# Fitting a helical minibinder to an SRPBCC domain-containing protein

The surface this binder covers on its target, an SRPBCC domain-containing protein, is mostly greasy. A helix and nearby loops and strands present leucine, methionine and phenylalanine side chains, with arginine and asparagine offering polar partners.

Target sequence: MQATEQTTIRWPEEFQPDRCAVHVRNELEIAAPASHVWSWLVHARLWPTYYDNSHNVVFVTDTDSSILRENTRFTWRTFDVNLQSQVREYVEGERIAWDARGLLGLYVYHAWLIIPRDEHNCLVITEEAQHGLPARMSKLFFPNRMYTQHQRWLEQLQLMAKQGLPSEK

Starting binder: SDMTEEEKQKIYKKIRKDALQYAKALAEAGDEEALKETVEFLLATYDGQAKQGKPAQFFLDTVDLVRNGNYDYDN

Every structure and outcome here is computed, and none comes from an experiment. The binder has 75 residues, so any higher residue number belongs to the target. Each mutant is built on the best design so far, and its mutations carry forward only if it improves on that design.

Mutant 1. For I15F/G48R, predicted binding is a loss relative to the starting design. In the binder's first helix, Phe15 keeps Ile15's contacts with target Leu133 and Met137 but loses Phe141. In the second helix, Arg48 forms a salt bridge to Asp80 but sits near the like-charged Arg145. Lost packing or repulsion could be responsible.

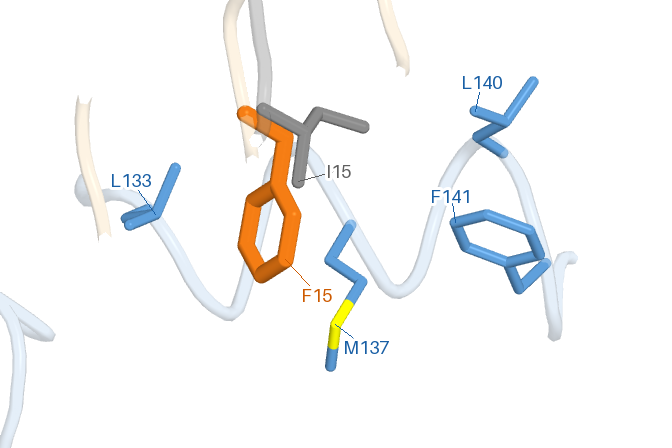
I15F beside Leu133, Met137 and Phe141, with the old side chain gray, the new one orange and target residues blue. Throughout, dashed lines are the polar contacts of just the one model drawn; a bond that most other predictions lack is treated as absent in the text.

Mutant 2. With F41M/G48Y in place, the binder is predicted to fall far short of the start, and no reliable binding arrangement emerges. Phe41, in the second helix, had nestled against target Val81, Leu103, Leu104, Pro134 and Met137. Methionine may replace that ring poorly, or tyrosine may crowd the space beside Phe142.

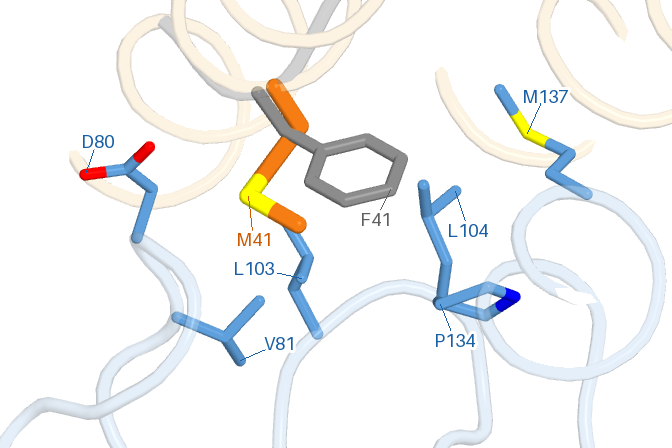
F41M among target Val81, Leu103, Leu104 and Pro134.

Mutant 3. Following E37S/T38S/Q52D, the binder is expected to bind more weakly. Along the second helix, Ser38 gains packing against target Leu104, but Glu37's hydrogen bond to Asn82 and Gln52's contact with Phe142 disappear. The shorter replacements probably cannot reach.

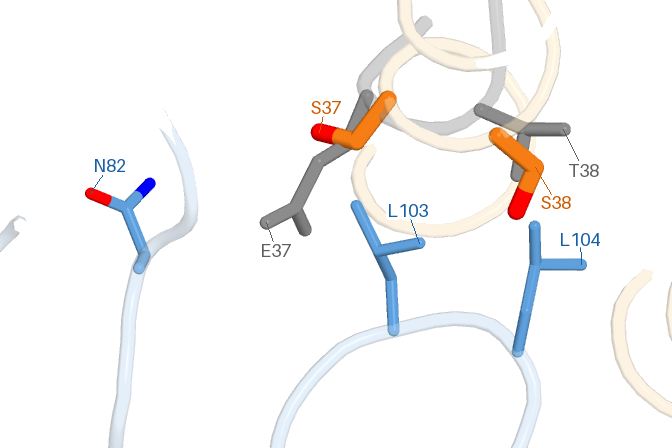
E37S/T38S beside target Asn82, Leu103 and Leu104.

Mutant 4. Computationally, F41I/T45Y compares very unfavorably with the start, and the binder cannot be placed with confidence. Isoleucine removes the central aromatic ring, while tyrosine may be too bulky where Thr45 met target Met137 and Phe142.

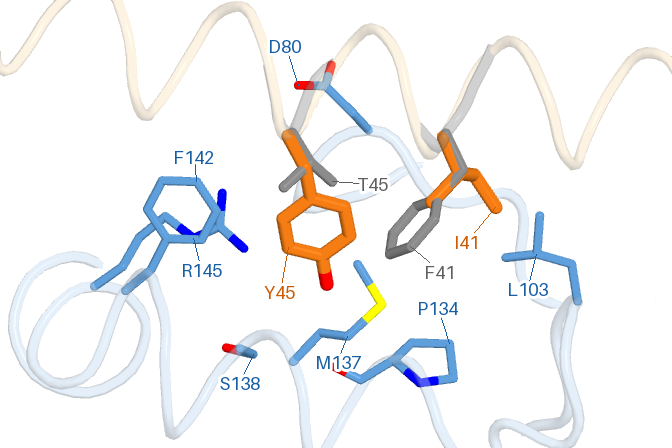
F41I/T45Y near target Leu103, Met137 and Phe142.

Mutant 5. For D18T/A19M/G48S, the prediction is a loss in binding. Met19 adds packing against target Leu104, Leu133 and Met137, and Ser48 meets Phe142. However, Thr18 gives up Asp18's salt bridge to Arg136, and Ile15 leaves Phe141. The new contacts apparently do not compensate.

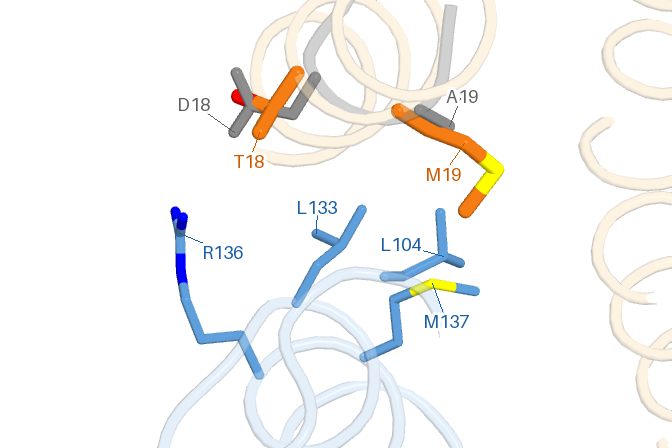
D18T/A19M near target Leu104, Leu133 and Arg136.

Mutant 6. With I15Y/Y22L, the modelled binder greatly underperforms the start, and its position is uncertain. Tyr15 brings a hydroxyl toward greasy target Leu133, Met137 and Phe141, while Leu22 removes the ring that lay against Leu104. Either could contribute.

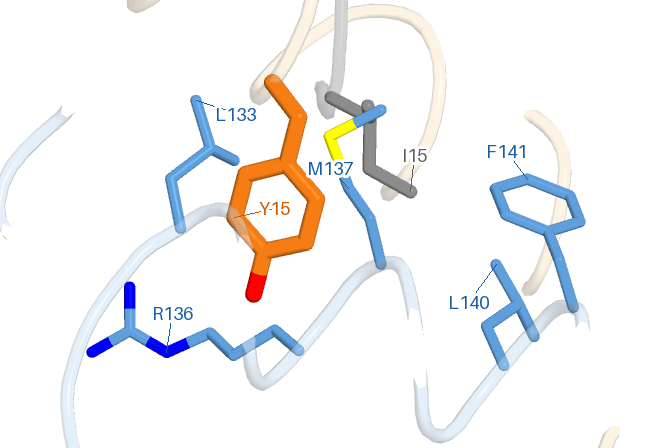
I15Y beside target Leu133, Met137 and Phe141.

Mutant 7. Following F41D/Q49H, predicted binding is weaker, and the binder sits differently. Asp41 leaves Phe41's hydrophobic site for a salt bridge with target Arg136 and a hydrogen bond to the Leu133 backbone. His49 loses Gln49's packing against Phe141 and Phe142. The shift plausibly avoids burying a charge.

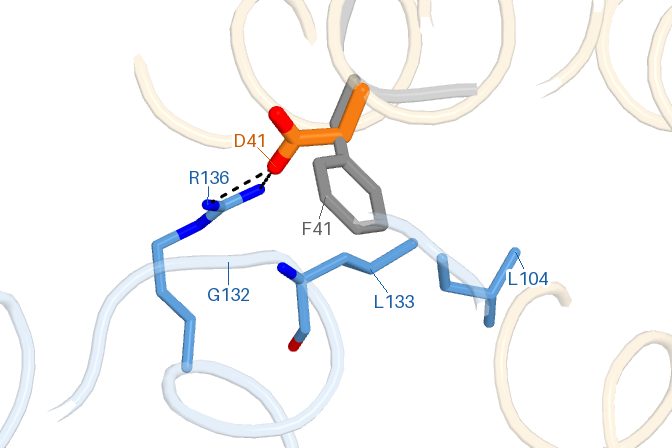
F41D near target Leu104, Leu133 and Arg136.

Mutant 8. In the calculations, D18F/Y22M/Q52M fares far worse than the start, yielding no trustworthy complex. Phe18 cannot form the salt bridge to target Arg136, and the methionines replace side chains that touched Leu104 and Phe142. Extra hydrophobicity alone seems insufficient.

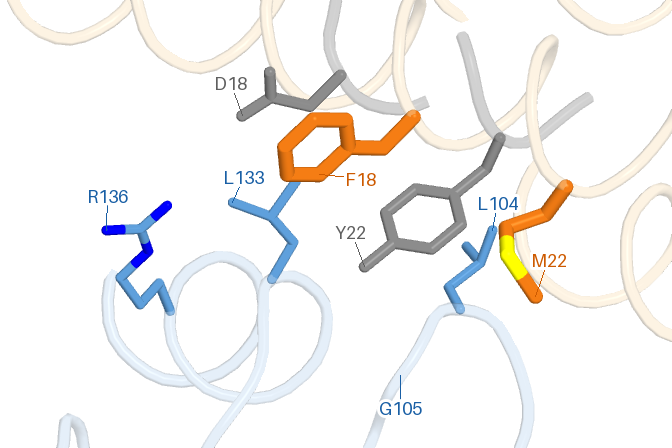
D18F/Y22M near target Leu104, Leu133 and Arg136.

Mutant 9. For I15W/D18E, predicted binding shows a large gain, making this the best design so far. Trp15 retains target Leu133, Met137 and Phe141 and extends its packing to Arg136 and Leu140. Glu18 keeps both the Leu133 contact and the Arg136 salt bridge. Broader coverage and a longer acidic side chain may both help.

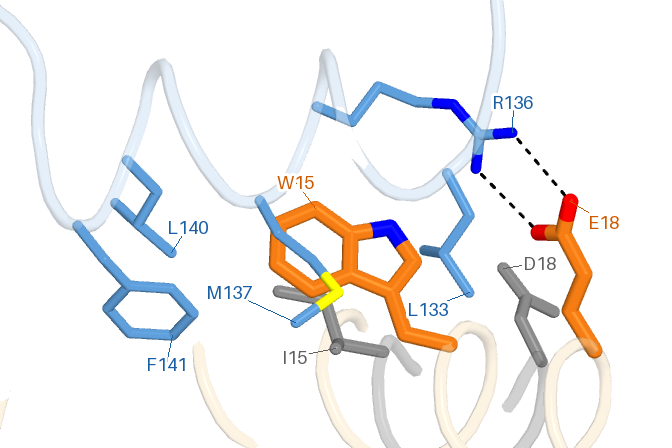
I15W/D18E beside target Leu133, Arg136, Leu140 and Phe141.

Mutant 10. With E18S/E37Y in place, the binder is predicted to trail the new best design badly, with no dependable placement. Serine cannot pair charges with target Arg136, and tyrosine replaces the glutamate that hydrogen-bonded to Asn82, so two polar anchors are probably disturbed.

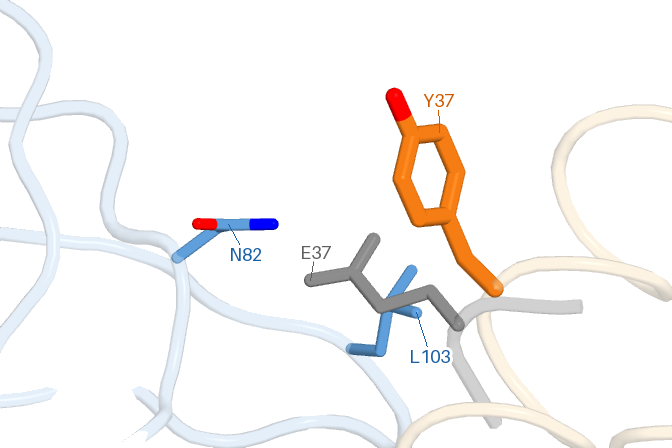
E37Y beside target Asn82 and Leu103.

Mutant 11. Following Y22L/F41D/F59N, expected binding is much weaker, and the complex is unresolved. Three binder rings vanish: Tyr22 and Phe41 from around target Leu103 and Leu104, and the third helix's Phe59 from Met137 and Phe141. That likely strips away too much hydrophobic contact.

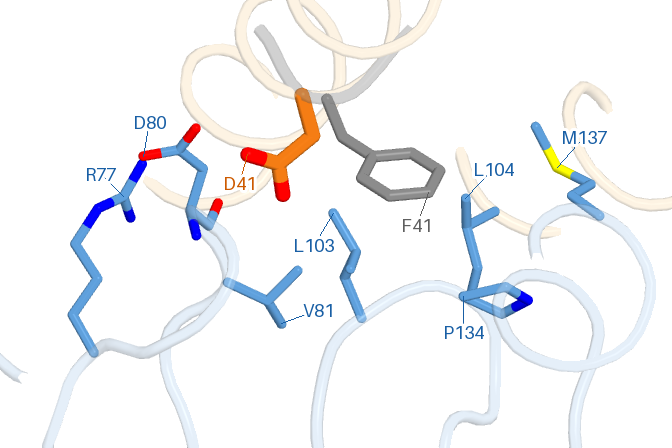
F41D among target Val81, Leu103, Leu104 and Met137.

Mutant 12. Computationally, E18D/Y22F compares very poorly with the best design so far. Phe22 still lies against target Leu104 and gains Gly105 and Leu133, but loses Leu103 and the hydrogen bond to the Leu104 backbone. Asp18 keeps Glu18's contacts. The missing hydroxyl may matter, though the contacts only partly explain so large a drop.

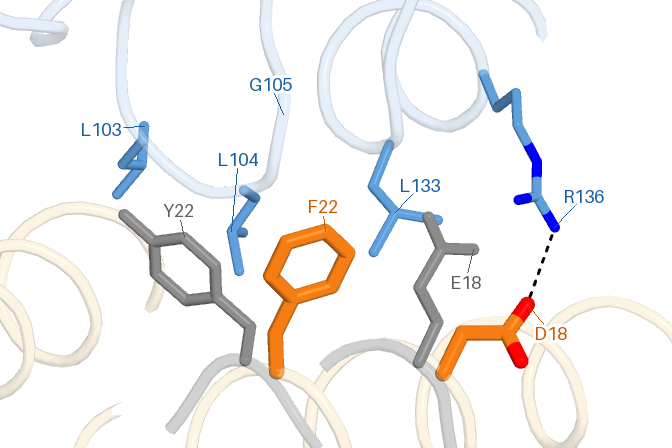
E18D/Y22F near target Leu104, Gly105, Leu133 and Arg136.

Mutant 13. For E18D/T38A, the result is a large predicted loss. Asp18 holds the salt bridge to target Arg136 but slips off Leu133, while Ala38 still meets Leu104. This mutant shares E18D with the previous one, suggesting that glutamate's length matters, although neither isolates it.

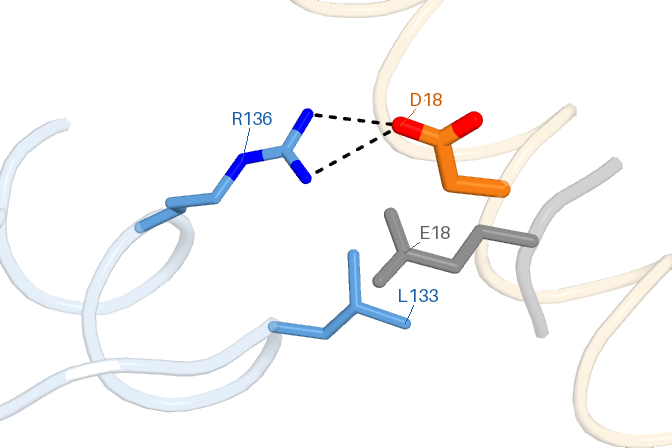
E18D beside target Leu133 and Arg136.

Mutant 14. With E18L/E37R, the modelled binder falls far behind, and no convincing complex forms. Leucine removes the charge that paired with target Arg136, and arginine reverses the charge beside Asn82. Both polar links are plausibly disrupted.

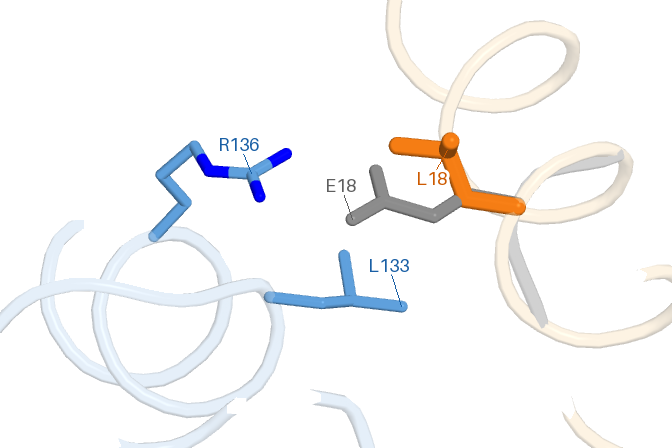
E18L beside target Leu133 and Arg136.

Mutant 15. Following W15M/E37F/T45Q, the binder is predicted to bind more strongly, and all three mutations carry forward. Met15 keeps tryptophan's partners except target Arg136. Gln45 trades Met137 packing for a hydrogen bond to Arg145, and binder Gln49 gains one to the Phe141 backbone. These additions may outweigh the Asn82 hydrogen bond lost with Phe37, which only grazes the target.

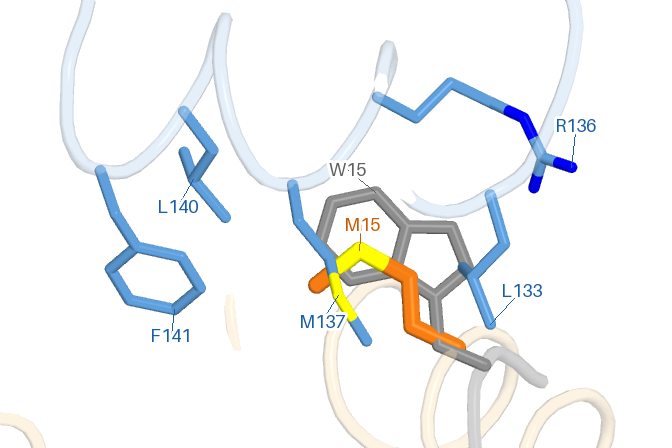
W15M beside target Leu133, Met137, Leu140 and Phe141.

Mutant 16. In the calculations, F37E/F59L compares favorably with the best design so far and replaces it. Restored Glu37 hydrogen-bonds to target Asn82 and rests against Leu103. Leu59 touches both Met137 and Phe141, where Phe59 had retained only Phe141. Binder Phe41 also regains Met137, while Met15 exchanges Phe141 for Arg136. Either mutation could drive the gain.

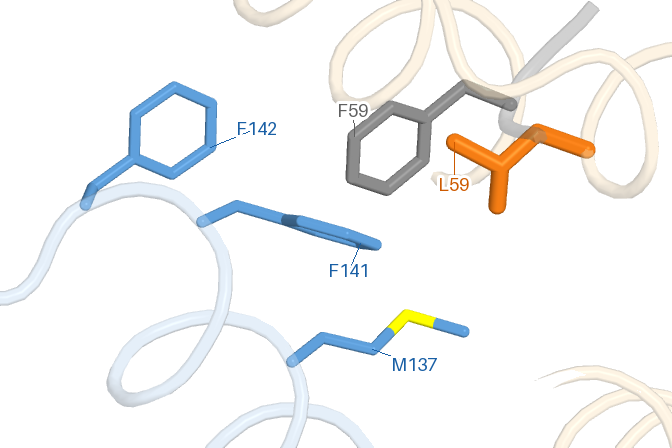
F59L beside target Met137, Phe141 and Phe142.

Mutant 17. For E18R/F41I, predicted binding drops sharply, leaving no reliable view of the interface. Arg18 would face target Arg136 with a like charge, and Ile41 probably covers less of the hydrophobic site than phenylalanine does.

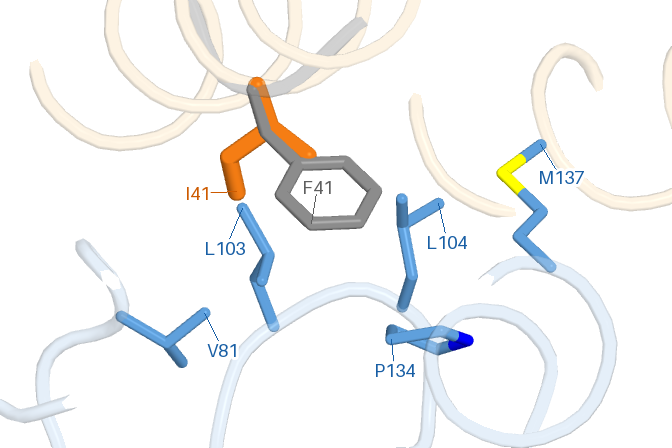
F41I among target Val81, Leu103, Leu104 and Pro134.

Mutant 18. With E37D/T38S/L42R in place, the binder is predicted to do far worse, and its placement is unclear. Asp37 shortens the reach toward target Asn82, Ser38 removes a methyl group beside Leu104, and Arg42 brings charge near Met137. Their effects cannot be separated.

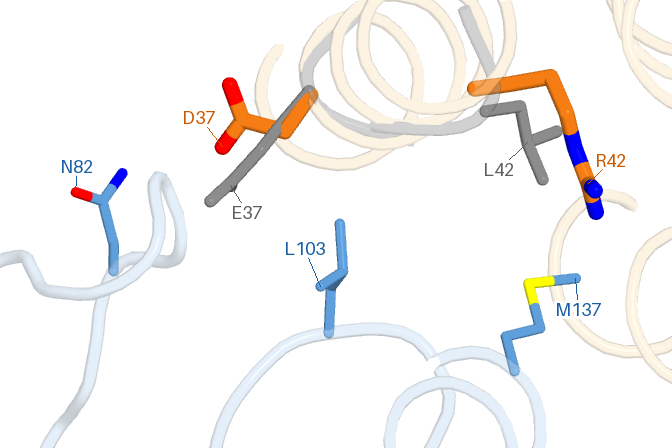
E37D/L42R near target Asn82, Leu103 and Met137.

The best design overall is mutant 16, which carries I15M/D18E/T45Q/F59L relative to the start. Its predicted binding is far better than the start's, and its interface is modelled with confidence.

Final binder: SDMTEEEKQKIYKKMRKEALQYAKALAEAGDEEALKETVEFLLAQYDGQAKQGKPAQFLLDTVDLVRNGNYDYDN

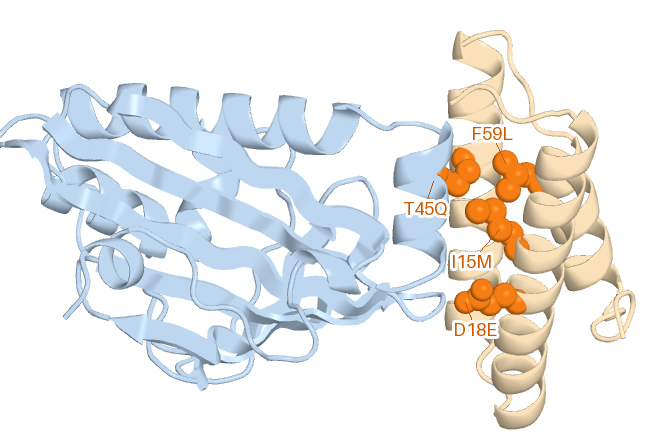
The final complex, with the target pale blue, the binder pale orange and side chains that differ from the start as orange spheres.

The predictions favor a hydrophobic center with polar anchors beside it, though every mutant combines mutations, so individual preferences remain inferences. Binder Phe41 supplies an aromatic ring for the site around target Val81, Leu103 and Pro134, while Tyr22 both packs against Leu104 and hydrogen-bonds to its backbone. Methionine or tryptophan at binder position 15 covers the target helix out to Leu140, and Leu59 meets Met137 and Phe141.

The favored anchors are binder Glu18 for target Arg136 and, less strictly, Glu37 for Asn82, with glutamines at 45, 49 and 52 near Phe141 and Phe142. The predictions argue against replacing Phe41 or Tyr22, against shortening, neutralizing or reversing Glu18, and against adding hydrophobic bulk at the expense of its salt bridge.